# Design review: a minibinder for SH3 domain-binding glutamic acid-rich-like protein 3

The starting design was a 92-residue, three-helix minibinder set against SH3 domain-binding glutamic acid-rich-like protein 3 isoform X2 from Bufo, or possibly one domain of it. Every structure and binding effect described here was computed, not measured.

Target sequence: MAGNLTFYMTSVTSSRETKSQQNEIKRILDSHGITYDSVDISIDKCLLDKMREKAGNPSAVPPQLFRGEKCIGF

Starting design: QLSLSEERERMYDRALELYRSLQKNSGPGAPPEQRRLLRAAMLFIVAYLAYEMTREEAEEAGSGSKEEAERALRRAERHFQRAFREFLAALQ

Here is the predicted structure of the unmutated complex.
Amino acid sequence: MAGNLTFYMTSVTSSRETKSQQNEIKRILDSHGITYDSVDISIDKCLLDKMREKAGNPSAVPPQLFRGEKCIGF
Amino acid sequence: QLSLSEERERMYDRALELYRSLQKNSGPGAPPEQRRLLRAAMLFIVAYLAYEMTREEAEEAGSGSKEEAERALRRAERHFQRAFREFLAALQ
């Protein structure tokens, strides 16, 4: 049994590419009825820090997808 | 010799590696074909994930919901196959 899917994203970004990628990821997951938690790292720096800790990469940026504690994307 | 499932996992791993490499080297001035490949890789990665999760749910479905699970799996597989073909086309 795999863990929950967590989608780290940012609602505050000047990058059109980031916005586009995040929207496409949501569209695909929603179209298949897949349940996931969205985490907006722009609301609290501790969320960004936690995302980077889970990715094992201090330079990681949204979007990021995790299943349980395993980074499975981006 | 690899099974079909193992071959799909290897292609998924290749797509992840390619996406991460392209994302590092992509900026506003990146060539259009590089941006297209980046997007195709992203779409394939997410479609593969969706297919895998749907397959797992179908394997866990009881007899009462098996028909619905199989339909969902076929839809996810078709989307995955289309995303895979587009990813391969972008690699050319």
């Amino acid at each position: 049994m795999a863990g929950n899917l967590t989608f780290y994203m940012t609602s505050v970004t000047s990058s059109r590419e980031t916005k586009s990628q995040q929207n496409e990821i949501k569209r695909i997951l929603d179209s298949h009825g897949i349940t996931y938690d969205s985490v907006d790292i722009s609301i609290d720096k501790c969320l960004l820090d936690k995302m980077r800790e889970k990715a094992g990469n201090p330079s990681a940026v949204p979007p990021q997808l995790f299943r349980g504690e395993k980074c499975i994307g981006f | 010799q690899l099974s079909l499932s193992e071959e799909r996992e290897r292609m998924y791993d290749r797509a992840l590696e390619l996406y991460r490499s392209l994302q590092k080297n992509s900026g506003p001035g990146a060539p259009p074909e590089q941006r297209r490949l980046l997007r195709a890789a992203m779409l394939f990665i997410v479609a593969y994930l969706a297919y895998e999760m749907t397959r797992e749910e179908a394997e866990e479905a009881g007899s009462g919901s098996k028909e619905e699970a199989e339909r969902a799996l076929r839809r996810a597989e078709r989307h995955f196959q289309r995303a895979f073909r587009e990813f391969l086309a972008a690699l050319q």

Binder helix 2 supplied most of the interface. Its Met42, Ile45, Val46, Leu49 and Met53 covered a hydrophobic surface that included target Leu5, Ile28, Leu29, Ile72 and Phe74. On either side, binder Arg39 and Glu56 formed salt bridges with target Glu24 and Arg67. From helix 1, Tyr12 hydrogen-bonded to the backbone of target Ile72 and Tyr19 to target Gln21, while His79 on helix 3 met target Ile28 and His32.

Each candidate was built on the best design so far, called the parent, and judged against it.

## The surface around target Phe74

Once I45Y was introduced, binding was expected to fall far below the parent's. Binder Ile45, on helix 2, had rested against target Phe74, whereas the tyrosine candidate could not be placed reliably. The larger, more polar ring may have crowded this hydrophobic site.

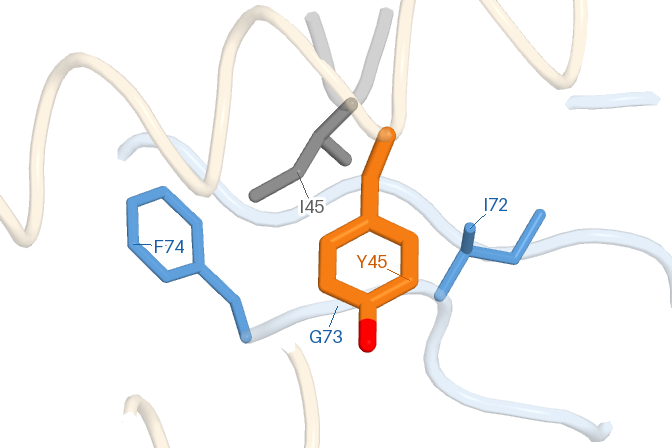
I45Y beside target Ile72, Gly73 and Phe74, with the old side chain gray, the new one orange and target residues blue. Only one of the repeated predictions is pictured each time, with dashes for its possible hydrogen bonds; the text counts only contacts that most of the models share.

With Y19F+F84Y applied, predicted binding was sharply reduced. Binder Phe19 still lay against target Phe74 but lacked the hydroxyl needed for the hydrogen bond to target Gln21. Position 84, on helix 3, made no consistent contact in either form. The missing bond was the likelier cause, although neither swap was tested alone.

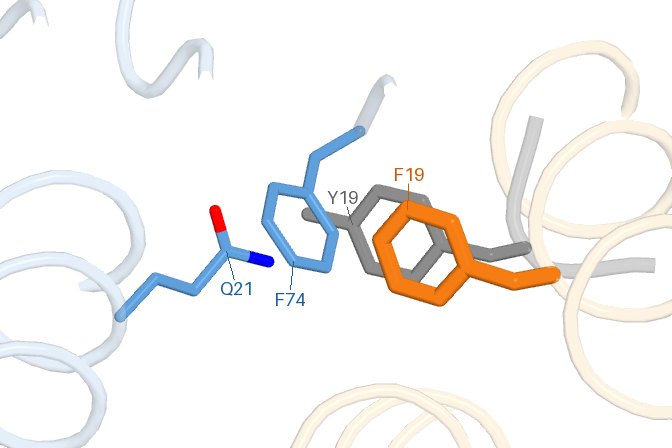
Y19F with target Gln21 and Phe74.

What Y19E+R20M+V46I did, in the prediction, was reduce binding severely. In the parent, Tyr19 had engaged target Gln21 and Phe74, Arg20 had grazed the end of the target chain, and Val46 had nestled among target Ile28, Leu29 and Phe74. No dependable complex emerged for the candidate. Replacing an aromatic ring with a charge and enlarging the valine were both plausible liabilities.

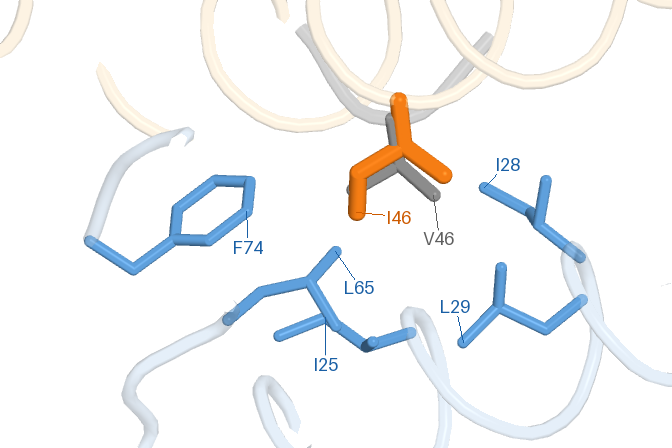
V46I among target Ile25, Ile28, Leu29, Leu65 and Phe74.

## The target helix around Glu24

The sequence containing Q23N+R39Y was predicted to bind more loosely. On binder helix 2, Arg39 had hydrogen-bonded to target Ser20 and paired with Glu24, while the neutral tyrosine merely leaned on target Gln21 and Glu24. Position 23 on helix 1 made only glancing contacts before and after, which suggested that the arginine mattered more.

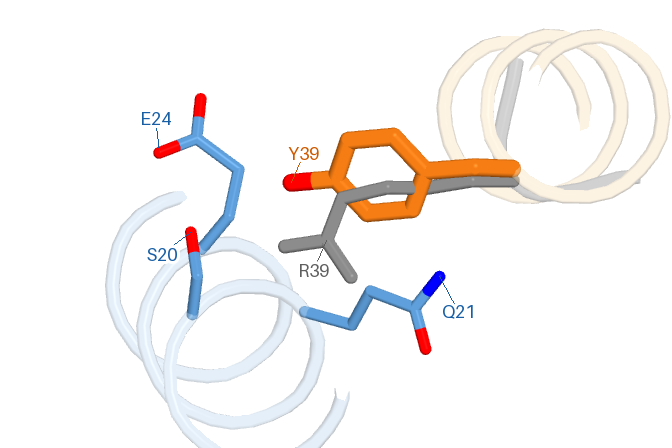
R39Y near target Ser20, Gln21 and Glu24, with the old binder overlaid on the new pose.

As long as R39L+V46L+E56K was included, the binder was expected to fall well short of the parent. These helix 2 swaps removed the salt-bridge partners of target Glu24 and Arg67 and enlarged the side chain facing target Ile28, Leu29 and Phe74. The candidate's placement was uncertain, and the effects of charge and size could not be separated.

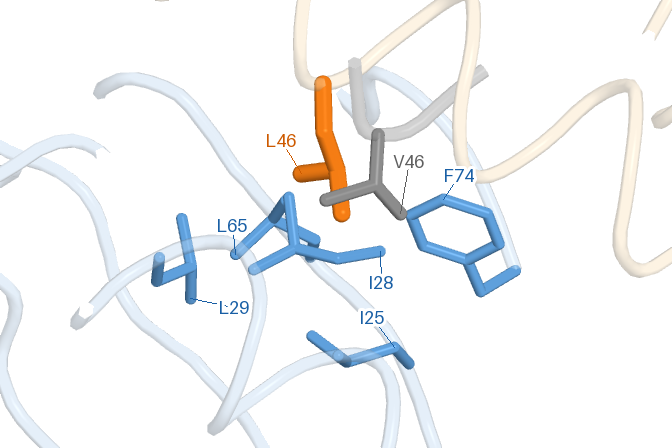
V46L among target Ile25, Ile28, Leu29, Leu65 and Phe74.

Once R39Y was considered alone, binding was expected to decrease. Here the tyrosine kept a hydrogen bond to target Ser20, and binder Leu49 gained contact with target Leu65, but the salt bridge to target Glu24 was gone. Hydrogen bonding apparently could not stand in for the positive charge.

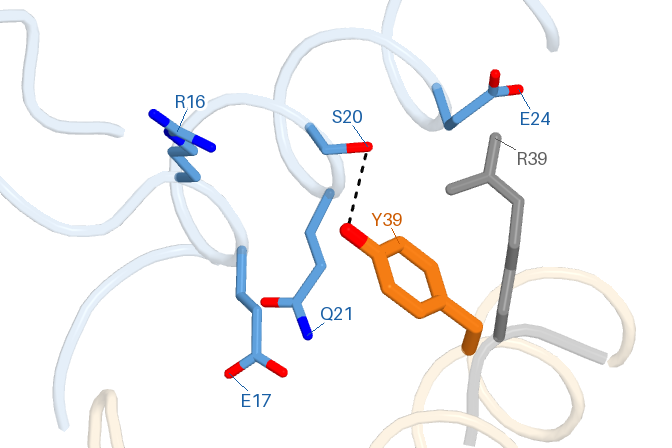
R39Y with target Arg16, Glu17, Ser20, Gln21 and Glu24.

With Q23K+R39Q applied, modelled binding was greatly reduced. Binder Lys23 gained a hydrogen bond to target Gln21, while Gln39 offered only a hydrogen bond to target Glu24 in place of the salt bridge and the link to Ser20. Target Ile28 also lost binder His79 and picked up Leu43. The result again fitted a need for charge at position 39, though the contacts did not explain the size of the drop.

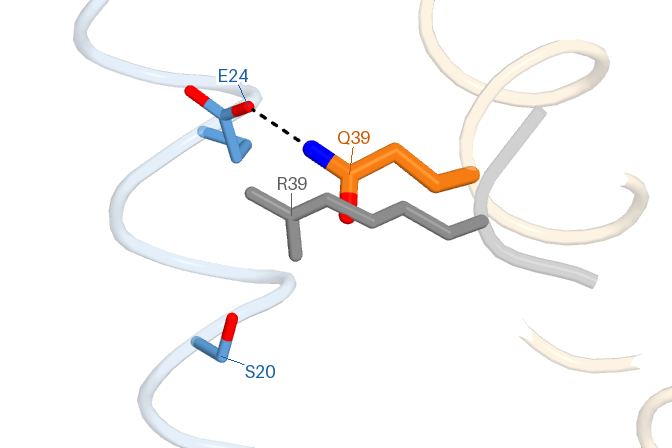
R39Q with target Ser20 and Glu24.

What L43Y+R75M did was lower predicted binding. On helix 2, Tyr43 pressed against target Ile28, which leucine had only brushed, but binder His79 lost its own contact there. On helix 3, position 75 traded a faint touch on target His32 for one on Ser31. The tyrosine may have displaced a useful contact in making its own.

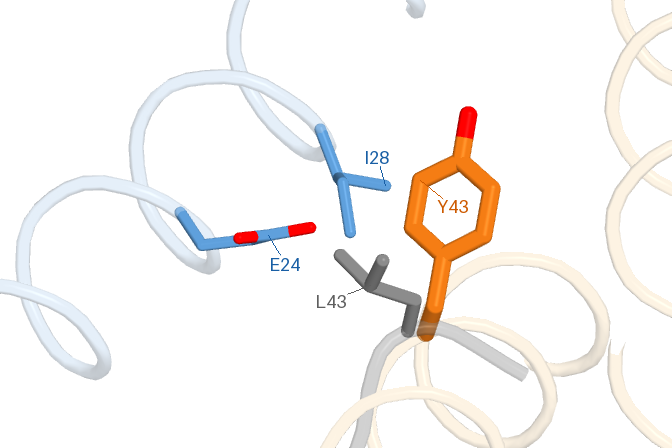
L43Y beside target Glu24 and Ile28.

The sequence containing L38K was predicted to bind much more tightly and became the parent. Leu38, early in binder helix 2, had scarcely reached target Glu17 and Gln21, whereas lysine formed a salt bridge with Glu17. The gain belonged to this single swap, most likely because a long, positively charged side chain suited the acidic neighbor far better than leucine did.

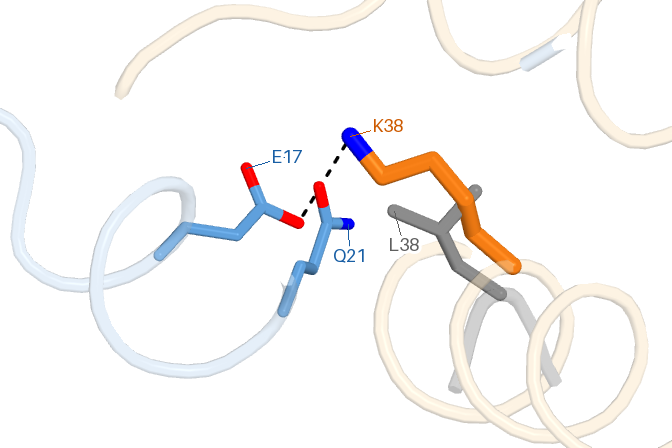
L38K with target Glu17 and Gln21.

## The target's Ile72 strand and His32 edge

With L49K+A76G included, the binder was expected to underperform the new parent by a wide margin. Lys49 on helix 2 still touched target Ile72, and position 76 on helix 3 still skimmed target His32. However, binder Met42 lost target Glu24, Val46 lost target Leu29, and His79 lost its hydrogen bond to target His32. A charge on the hydrophobic face, a helix-loosening glycine, or both could have disturbed the fit.

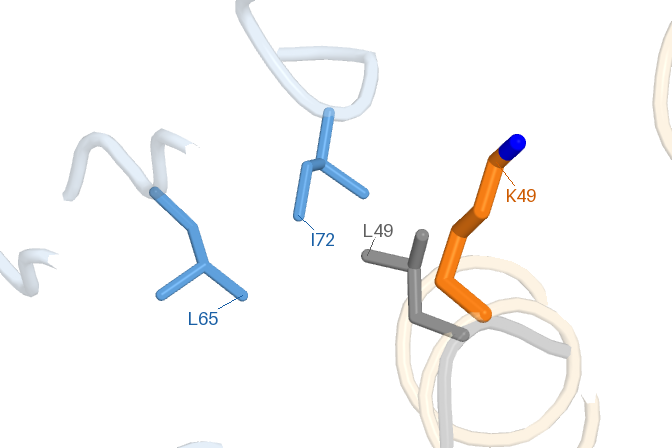
L49K beside target Leu65 and Ile72.

Once G27H+R75K was in place, binding was expected to increase, and both swaps were carried forward. Binder Lys75 kept arginine's hydrogen bond to the backbone of target Ser31 and lay against His32 instead of hydrogen-bonding to it. Binder position 27, in a loop, had no persistent target contact either way. These small changes did not clearly account for the gain.

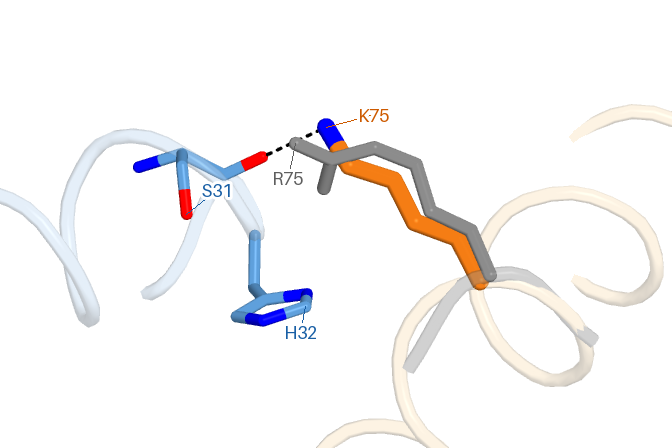
R75K with target Ser31 and His32.

With L16F+R20H+H79L applied, computed binding dropped steeply. On helix 1, Phe16 made firmer contact with target Ile72, and His20 shifted a backbone hydrogen bond from target Phe74 to Gly73 while resting on Phe74. Binder Leu79 still touched target His32 but gave up the hydrogen bond to it and the contact with Ile28. Binder Tyr19 also lost its bond to target Gln21, and Lys75 its contact with target His32. The lost polar links may have outweighed the added packing.

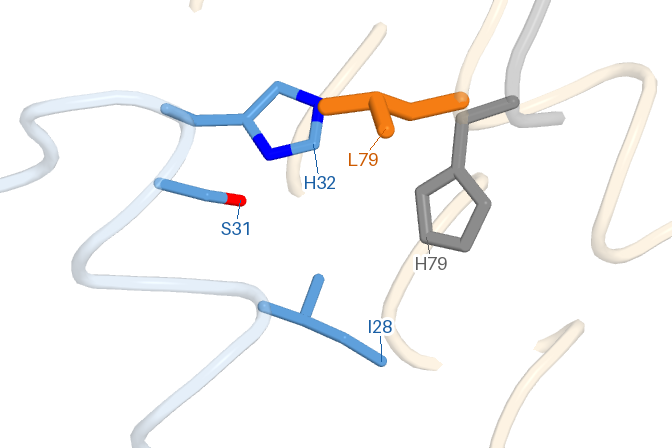
H79L with target Ile28, Ser31 and His32.

What L43I+T54R+E68R did was boost predicted binding, making this candidate the parent. Binder Ile43 kept leucine's contact with target Glu24 and added Ile28. Further along helix 2, Arg54 hydrogen-bonded to the backbone of target His32, a residue the shorter threonine had hardly reached. Position 68 on helix 3 had no lasting contact in either form.

Elsewhere, binder Tyr19 settled against target Gln21, and Arg39 gained a hydrogen bond to target Ser20 and packing against Glu24, while binder Lys75 slipped off target His32. Both helix 2 swaps plausibly helped, but neither was isolated.

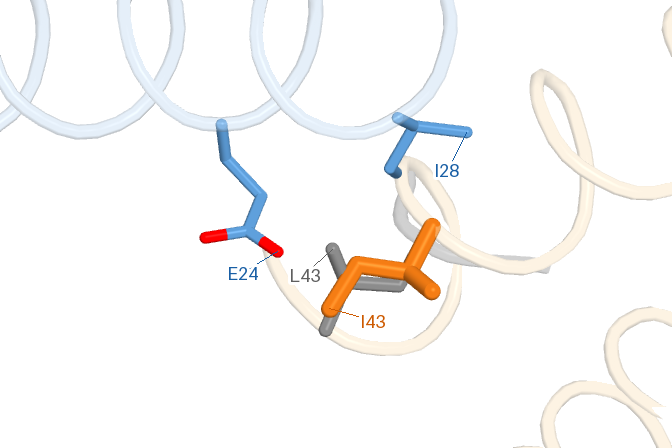
L43I beside target Glu24 and Ile28.

## The polar rim

The sequence containing E56K bound more loosely in the model. Glu56, toward the end of binder helix 2, had paired with target Arg67. Lysine lost that salt bridge and only grazed target Met1. A new hydrogen bond from binder Arg54 to the backbone of target Gly33 did not compensate, suggesting that this end of the interface needed its negative charge.

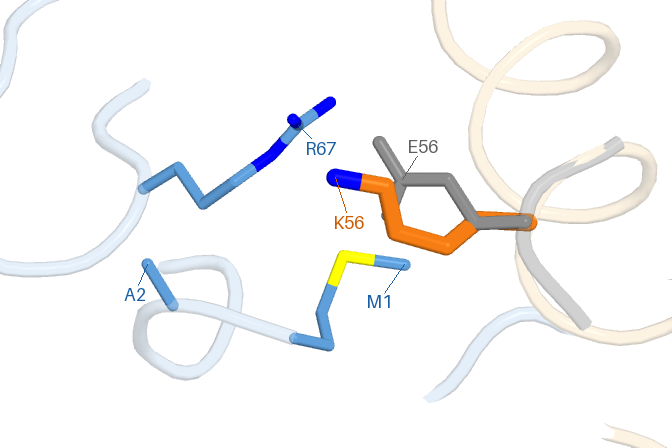
E56K with target Met1, Ala2 and Arg67.

As long as S63G+H79F was included, the binder was expected to track the parent closely, so the parent stayed. Binder Phe79 kept contact with target Ile28 and His32 without histidine's hydrogen bond, and binder Lys75 regained contact with His32. Loop position 63 had no stable contact before or after. A flat ring at position 79 may therefore have mattered more than the hydrogen bond.

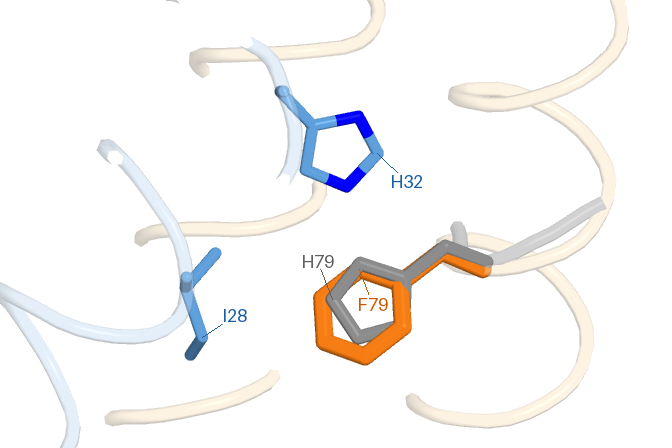
H79F with target Ile28 and His32.

Once R35H was considered, binding was expected to stay about level, and the swap was not kept. Arg35, early in binder helix 2, had lain against target Glu17, and histidine hydrogen-bonded to the same residue. The arginine's charge was perhaps dispensable because binder Lys38 already supplied the salt bridge.

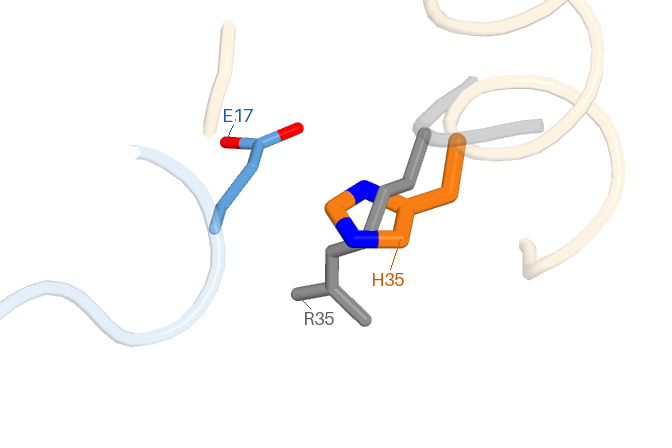
R35H beside target Glu17.

## The hydrophobic center and target Ser31

With I45Y+K75Y applied, predicted binding was reduced. Where binder Ile45 had met only target Phe74, tyrosine spread across Ile72, Gly73 and Phe74 and hydrogen-bonded to the Ile72 backbone. Binder Tyr75 hydrogen-bonded to target Ser31, whose backbone lysine had engaged, and lay against Ser31 and His32. Binder Arg54 also reached the backbone of target Gly33.

Against those gains, binder Tyr12 lost its bond to target Ile72, and binder Val46 and Leu49 lost target Leu29 and Leu5, respectively. The added bulk seemed to win contacts at its neighbors' expense.

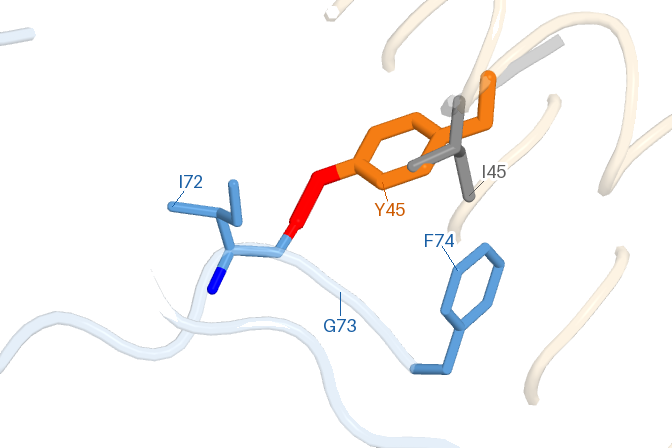
I45Y with target Ile72, Gly73 and Phe74.

What V46W+K75E did was cut predicted binding drastically. Binder Val46 had fitted against target Ile28, Leu29 and Phe74, and Lys75 had bonded to the backbone of target Ser31, but the candidate had no trustworthy bound arrangement. Tryptophan was probably too large, and charged glutamate cannot donate a hydrogen bond as lysine does. Either swap could have been responsible.

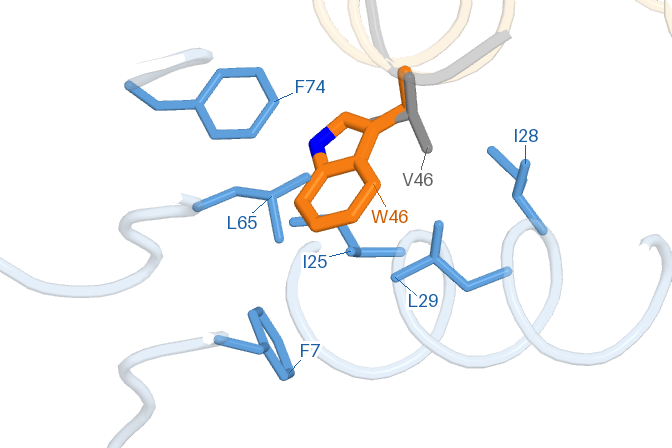
V46W overlaid on the parent's pose, with target Phe7, Ile25, Ile28, Leu29, Leu65 and Phe74.

## The whole interface

The best design overall carried G27H+L38K+L43I+T54R+E68R+R75K. It was predicted to bind far better than the starting design, and its interface was modelled with confidence.

Final design: QLSLSEERERMYDRALELYRSLQKNSHPGAPPEQRRLKRAAMIFIVAYLAYEMRREEAEEAGSGSKERAERALRKAERHFQRAFREFLAALQ

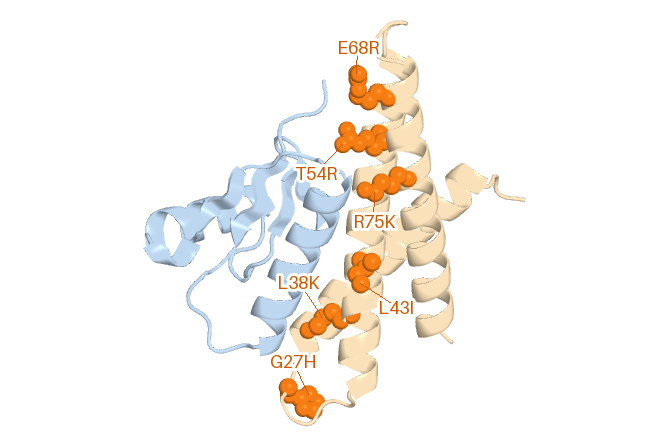
The final complex, with the target pale blue, the binder pale orange and side chains that differ from the start as orange spheres.

The predictions favored a hydrophobic center on binder helix 2, made of Met42, Ile43, Ile45, Val46, Leu49, Ala50 and Met53. Every candidate with a large aromatic at 43, 45 or 46, any bigger residue at 46, or lysine at 49 lost ground, though only I45Y was tested alone. Extra contacts were no help when established ones disappeared.

Around that center, they favored complementary charges: binder Lys38 for target Glu17, Arg39 for target Glu24, and Glu56 for target Arg67. Single swaps supported all three, and argued against neutralizing position 39 or reversing the charge at 56.

At the edges, the preferred design used binder Tyr12, Arg54 and Lys75 to hydrogen-bond to the target backbone, and Tyr19 to reach target Gln21. Binder position 79 accepted histidine or phenylalanine, and position 35 arginine or histidine. Overall, the predictions favored keeping the Tyr19 hydroxyl, avoiding bulk or charge in the center, and adding charged partners where the binder only skimmed the target's rim.